# Shaping a nanobody against a RelE/ParE family toxin

A phenylalanine, flanked in its loop by alanine and proline, marked a hydrophobic patch on the target, a RelE/ParE family toxin from a type II toxin-antitoxin system. A nanobody modelled over this patch was altered one swap at a time, each round starting from the best design so far, called the template. Nothing was measured: all structures and outcomes came from a model that predicts structure.

Target sequence: MIVQLSAEAEGDLERIGDYIAKDNPRRALTFVRELREKCMDLALTPEAFPLVSRYERHGIRRCVHGPYLIFYRVAADRVLIVQVLHGAMDYAPLLFA

Starting nanobody: EVQLVESGGGLVQPGGSLRLSCAASGFTFSSTEMSWVRQAPGKGLEWVATISQDGDNTDYVDSVKGRFTISRDNAKKSLYLQMNSLRAEDTAVYYCAAQVPPSPGSYLTEWYRGQGTLVTVSS

This is the structural model for those sequences.
């Protein structure tokens, strides 16, 4: 099973890295690497994390890493990373609008 | 050190009930969302239920809705799963699980689970 990041998820990682780099450039690099590694690890246990509450029919799951949520979907041959968003955001309109 | 210890599994007949418990230590339990996951023989891990830090919000995989109830007691640092109307397809090793920072102040979170407790539903 492979892990594929969407264009939106790649953009999210870039924005997160840029945000952190304003105060701590070294941490920006390591944190983005950690997020990518967490995304890759989802293929090991793809169904171990919860579906997004009230939107379960969409099949999108959430996995926590620090203050961020990795939103992903399990397809037949891959894990699709949909977005990586801050947990304090109102992310349902972004994911389900 | 994060520790999660499940108990309460056993052999039950279809239609029966079991209550699973999970004793937690090594992290701030009352600040941590908790989940139950299970692994049926020859299958991958499947998320079963999640409960918020204060216990006010719960969610379940569709196959267990109306039959299973997740609960917690923050004073006892304990997580529970009440399983009613058990079916053969509920046979699995059940794990309590959490995503916890490995050290205070860390941006990292790691996923932890216990050793599991076996539930067998058979005639």
């Amino acid at each position: 099973m492979i892990v594929q990041l969407s264009a939106e998820a790649e953009g999210d990682l870039e924005r997160i890295g840029d945000y952190i780099a304003k105060d701590n450039p070294r941490r920006a690099l390591t944190f983005v690497r950690e997020l990518r590694e967490k995304c890759m690890d989802l293929a090991l246990t793809p169904e171990a994390f919860p579906l997004v509450s009230r939107y379960e029919r969409h099949g999108i799951r959430r996995c926590v890493h620090g203050p961020y949520l990795i939103f992903y979907r399990v397809a037949a041959d891959r894990v699709l990373i949909v977005q990586v968003l801050h947990g304090a955001m109102d992310y349902a309109p972004l994911l389900f609008a | 050190e994060v520790q999660l210890v499940e108990s309460g599994g056993g052999l039950v007949q279809p239609g029966g009930s079991l209550r699973l418990s999970c004793a937690a230590s090594g992290f701030t339990f009352s600040s941590t969302e908790m989940s139950w996951v299970r692994q049926a023989p020859g299958k991958g891990l499947e998320w079963v239920a999640t409960i918020s830090q204060d216990g006010d919000n719960t969610d379940y995989v569709d196959s267990v809705k109306g039959r299973f109830t997740i609960s917690r007691d923050n004073a006892k640092k304990s997580l529970y799963l009440q399983m009613n109307s058990l079916r053969a397809e509920d046979t699995a090793v059940y794990y309590c699980a959490a995503q916890v920072p490995p050290s205070p102040g860390s941006y990292l979170t790691e996923w932890y689970r216990g050793q599991g407790t076996l539930v067998t539903v058979s005639s």

Numbering ran sequentially along each chain, following no antibody scheme. At the start, binder framework residue L45 lay against target T45 and A48. Binder W47 covered target A48, F49, P50 and L51 and shared a backbone hydrogen bond with target E47. All three CDR loops supplied further contacts.

## Around the phenylalanine loop

Round 1 made the swap Q99V in CDR3, where the glutamine had rested against target F49 and V64 and hydrogen-bonded to the V64 backbone. The variant came out far behind in the prediction, with no reliable placement on the toxin. Valine's side chain cannot form hydrogen bonds, which may have left that backbone without a partner.

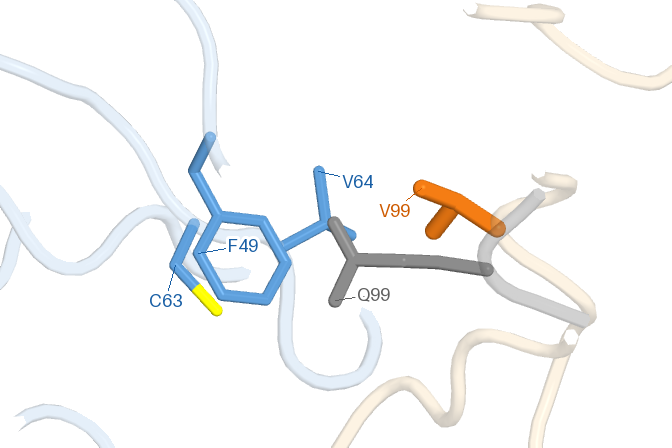
Q99V overlaid on the template's pose, with the old side chain gray, the new one orange, and target F49, C63 and V64 blue. Throughout, dashed lines are the polar contacts of just the one model drawn; only those that persist from model to model count as bonds in the text.

Round 2 tried T50I in CDR2, replacing a threonine that only grazed target P50 and R62. The prediction put it behind the template. Isoleucine settled against target P50, but binder W47 lost its contact with target L51, suggesting that the added bulk disturbed neighbouring packing.

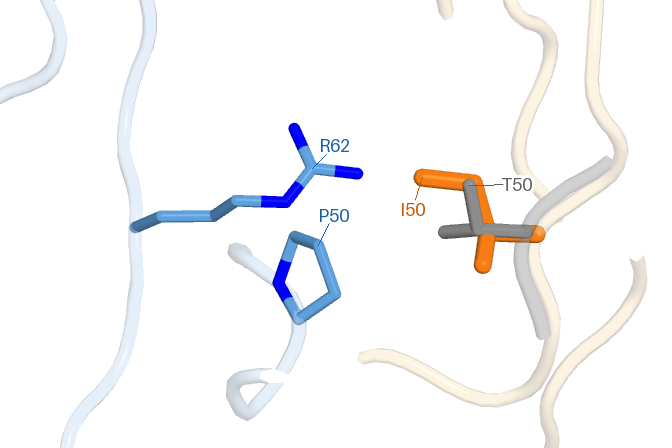
T50I beside target P50 and R62.

In round 3, Q99L replaced the glutamine beside target F49 and V64 with leucine. This design came out far behind, and the model could not place it with confidence. Leucine is close to glutamine in size, so lost polarity seemed a likelier cause than lost reach.

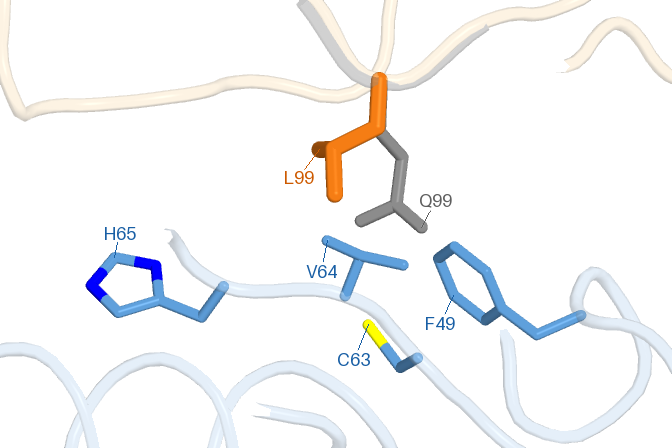
Q99L overlaid on the template's pose near target F49, V64 and H65.

Round 4 introduced W111R in CDR3, where the tryptophan had covered target A48 and F49. In the prediction it fell far behind, yielding no dependable complex. A flexible, charged arginine was probably a poor substitute for a broad ring on this nonpolar surface.

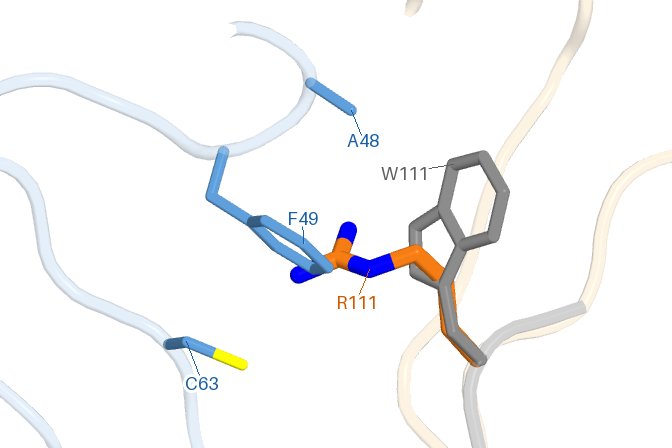
W111R superimposed on the template near target A48, F49 and C63.

The swap in round 5 was Q99I, again at the glutamine that touched target F49 and bonded to the V64 backbone. It finished far behind, its pose uncertain. Like valine, isoleucine branches close to the main chain and has no polar group, so it may have shared the same difficulty.

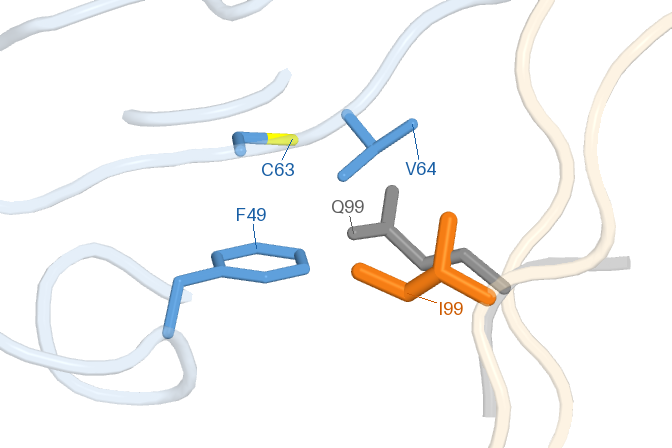
Q99I overlaid on the template's pose near target F49 and V64.

Round 6, Q99F, put an aromatic ring where glutamine had met target F49 and V64. The prediction left this variant far behind, without a settled orientation. Aromatic rings can stack, but that possibility apparently did not compensate for losing the amide.

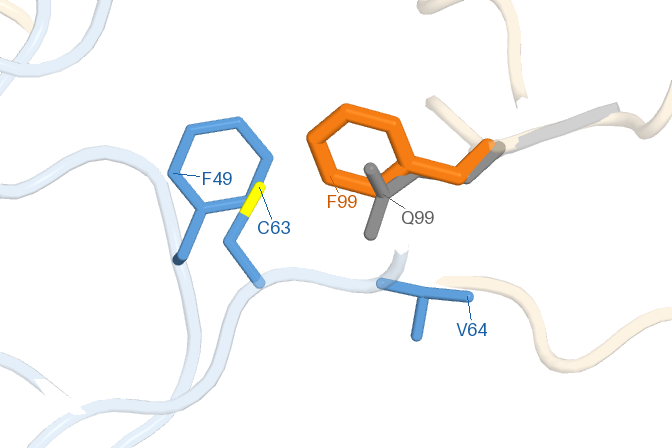
Q99F superimposed on the template near target F49 and V64.

## CDR3 along the target's strand

Round 7 tested T109L. The binder's threonine had hydrogen-bonded through its side chain to the backbone of target V64 and G66, and through its own backbone to target K38. Leucine came out far behind in the prediction, and no trustworthy pose emerged. The site likely suited a small hydroxyl-bearing residue able to approach the target's main chain.

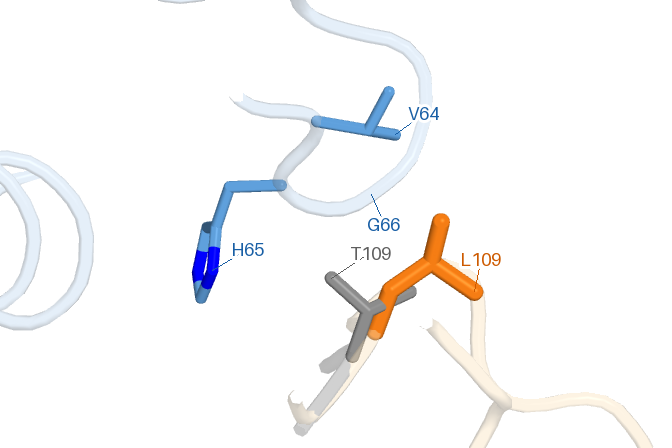
T109L with target V64, H65 and G66.

Round 8 made Q99D, exchanging the glutamine at target F49 and V64 for a shorter, acidic residue. It came out ahead in the prediction and became the template. Aspartate still touched target V64, gave up the F49 contact and the backbone hydrogen bond, and formed a salt bridge with target K38. The nearby lysine plausibly made this spot more welcoming to a carboxylate than to a hydrocarbon.

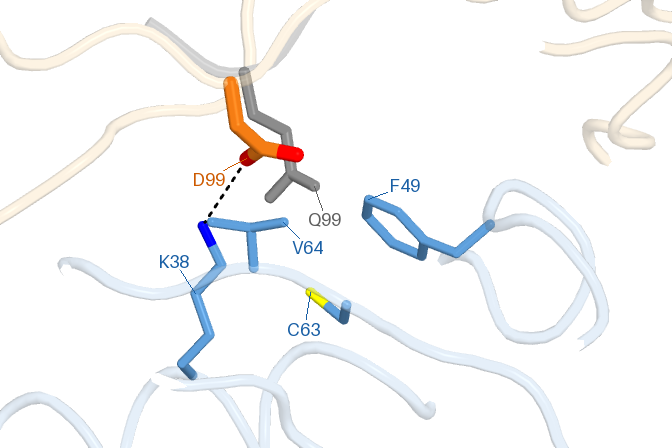
Q99D among target K38, F49 and V64.

## The CDR2 edge

Round 9 added D59E to the template, which now carried Q99D. Binder D59 had touched target S53 and sat near the like charge of target E56. The longer acid came out behind. It kept the S53 contact and gained a salt bridge with target R62, so the contacts did not explain the result.

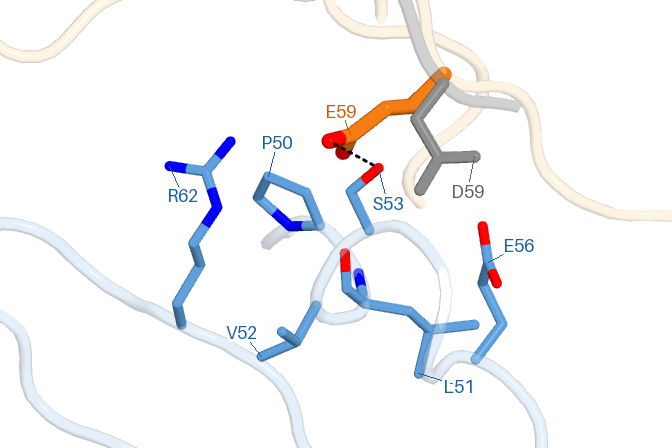
D59E near target S53, E56 and R62.

In round 10, D59P removed the charge from that same position beside target S53 and E56. The prediction placed it behind the template. Proline preserved the S53 contact and ended the close approach of two acids, but its ring may have constrained the binder's backbone unfavorably.

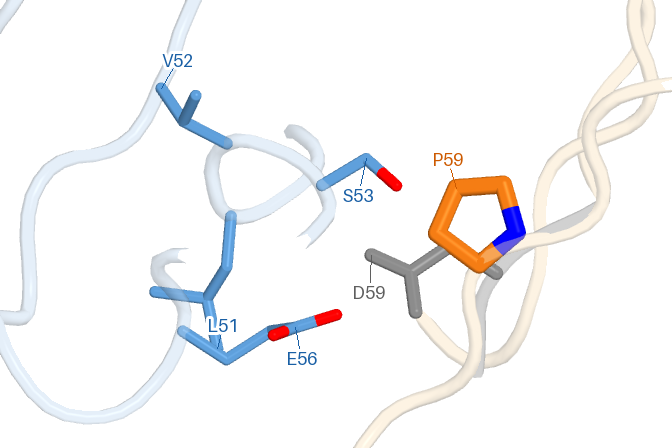
D59P near target L51, S53 and E56.

## Across the CDR3 face

Round 11 tried D99W, replacing the aspartate that paired with target K38 and touched V64. The variant landed far behind in the prediction and could not be positioned reliably. Tryptophan removed the charge and was probably too bulky and hydrophobic for the space.

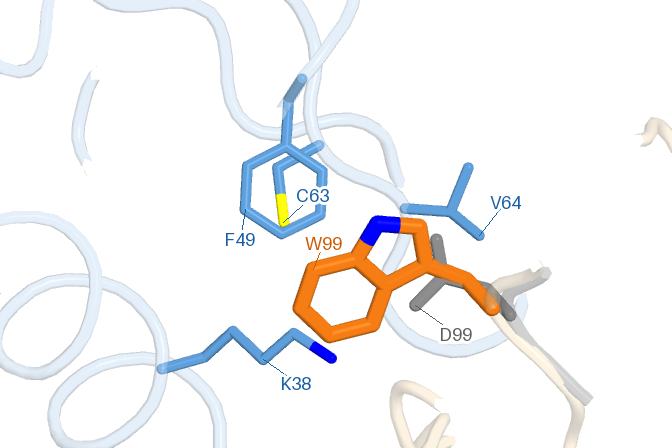
D99W overlaid on the template's pose near target K38, F49 and V64.

Round 12 brought Y107K. The binder's tyrosine had leaned on target F31 and P67, with a backbone-to-backbone hydrogen bond to target G66. Lysine came out far behind, with no convincing pose. Although it could in principle make the same backbone bond, the ring's packing may have been needed to hold the loop in place.

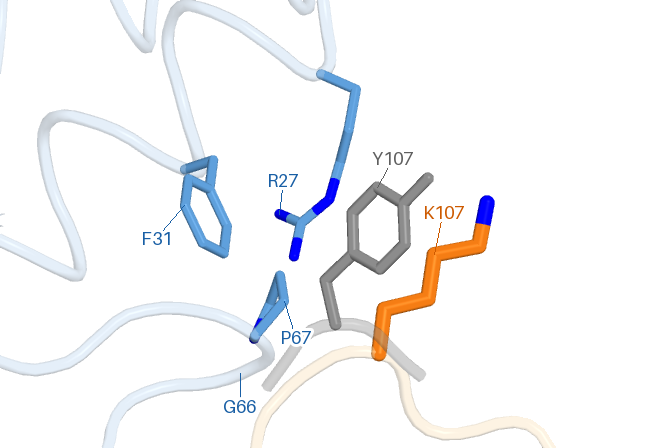
Y107K superimposed on the template near target F31, G66 and P67.

With D99Y, round 13 exchanged the aspartate at target K38 and V64 for tyrosine. This design was behind in the prediction. The ring lay against target F49 and V64, but the salt bridge was gone and binder W111 lost touch with target A48, perhaps through crowding. The hydroxyl might explain why tyrosine retained a pose where phenylalanine had not.

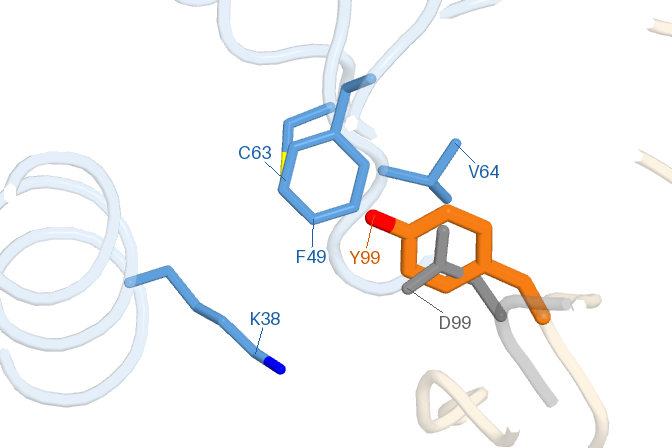
D99Y among target K38, F49 and V64.

Round 14 made L108Y, where the binder's leucine had rested on target E34 and H65. It came out about level in the prediction, and the template was unchanged. Tyrosine touched the same residues, while the backbone of binder T109 regained a hydrogen bond to target K38 that the template lacked. One large side chain apparently served about as well as the other.

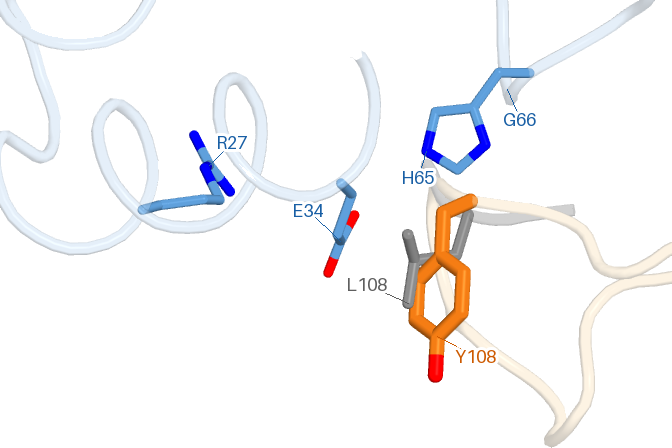
L108Y beside target R27, E34 and H65.

In round 15, T109Y replaced the threonine whose hydroxyl bonded to the backbone of target G66. The prediction put it far behind. Tyrosine pressed against target H65 and G66 without that bond. Binder D99 picked up a hydrogen bond to the G66 backbone, while binder W47 lost target L51, suggesting that the large ring shifted the wider interface.

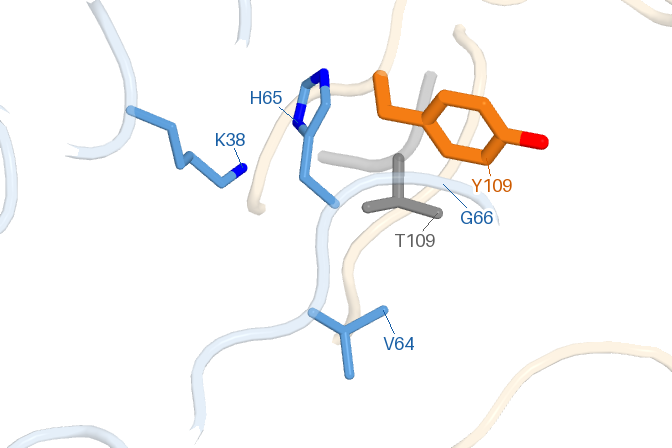
T109Y with target K38, H65 and G66.

Round 16 tested W111I at the tryptophan lying over target A48 and F49. Isoleucine came out far behind, leaving the docking uncertain. Taken with the arginine swap, this implied that the patch called for a broad ring as well as hydrophobic character.

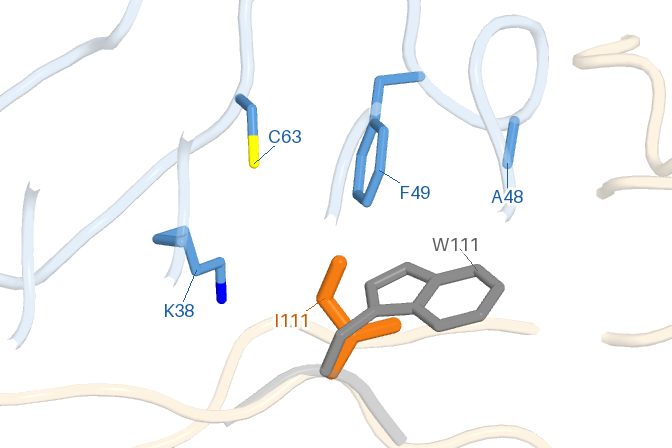
W111I overlaid on the template's pose near target A48 and F49.

Round 17, T109Q, put an amide in place of the hydroxyl bonded to the target's G66 backbone. It too ended far behind in the prediction, with no well-defined complex. Nonpolar, aromatic and polar replacements had all been larger than threonine, so a tight fit around its hydroxyl seemed the likeliest explanation.

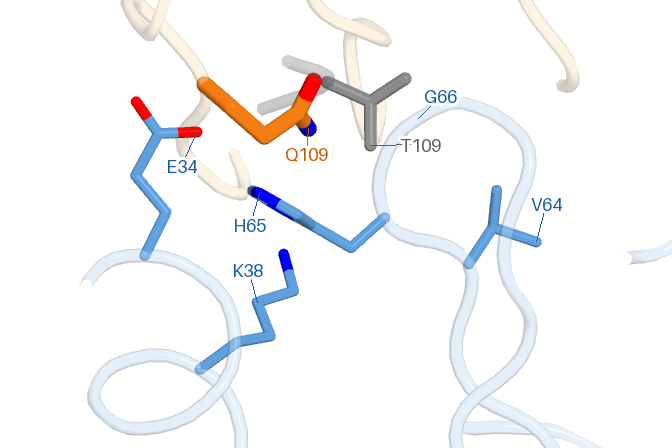
T109Q with target K38, V64 and G66.

## The target's arginines

Round 18 made E33D in CDR1, where the glutamate had formed a salt bridge with target R62. The variant came out far behind, and the model found no reliable arrangement for it. Aspartate carries the same charge on a chain one carbon shorter, so reach probably mattered.

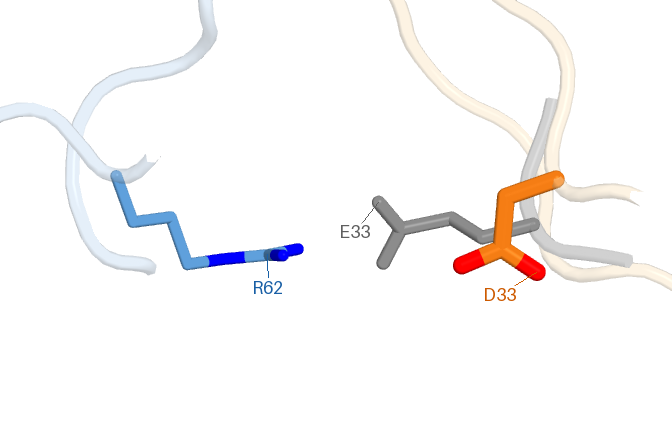
E33D superimposed on the template near target R62.

Round 19 tried L108S, replacing the leucine against target E34 and H65 with a small polar residue. Serine came out far ahead in the prediction and was kept. It hydrogen-bonded to target R27 and E34, and the backbone of binder T109 gained bonds to target K38 and H65, although binder D99 lost its salt bridge with K38. A hydroxyl close to the main chain probably suited these charged neighbours better than leucine or the much longer tyrosine.

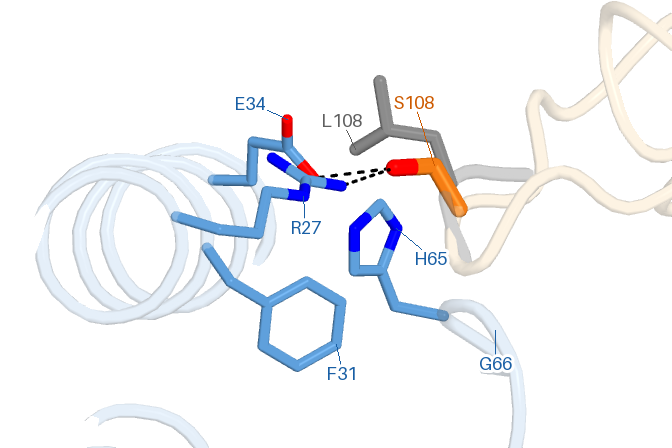
L108S among target R27, E34 and H65.

## The whole interface

The best design overall carried Q99D + L108S. It came out far ahead of the starting nanobody, with a confidently predicted interface.

Final sequence: EVQLVESGGGLVQPGGSLRLSCAASGFTFSSTEMSWVRQAPGKGLEWVATISQDGDNTDYVDSVKGRFTISRDNAKKSLYLQMNSLRAEDTAVYYCAADVPPSPGSYSTEWYRGQGTLVTVSS

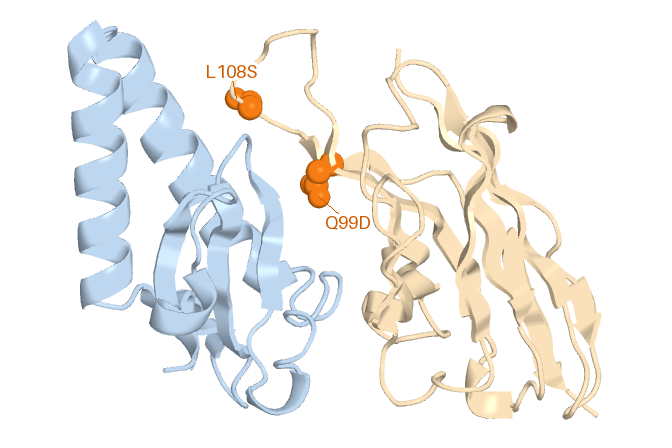
The final complex, with the target pale blue, the binder pale orange, and the side chains of Q99D + L108S as orange spheres.

The predictions favored aromatic cover for the target's nonpolar patches: binder W111 over target A48 and F49, and binder Y107 against target F31, P67 and Y68. The binder's framework residues L45 and W47 also covered the phenylalanine loop, though neither was varied.

Elsewhere they favored polar side chains of a particular length. On the binder, these were glutamate at 33 to reach target R62, threonine at 109 for the target's G66 backbone, and serine at 108 for target R27 and E34. Aspartate did best at binder position 99, though its salt bridge did not persist, so its small size and polarity may have mattered as much as charge pairing.

The changes to avoid, by these predictions, were hydrophobic or aromatic residues at binder position 99, larger residues at 109, a shorter acid at 33, and loss of the rings at 107 or 111. Binder T50 and D59 were also preferred to the replacements tried, even when a swap added packing, made a salt bridge or removed a repulsion.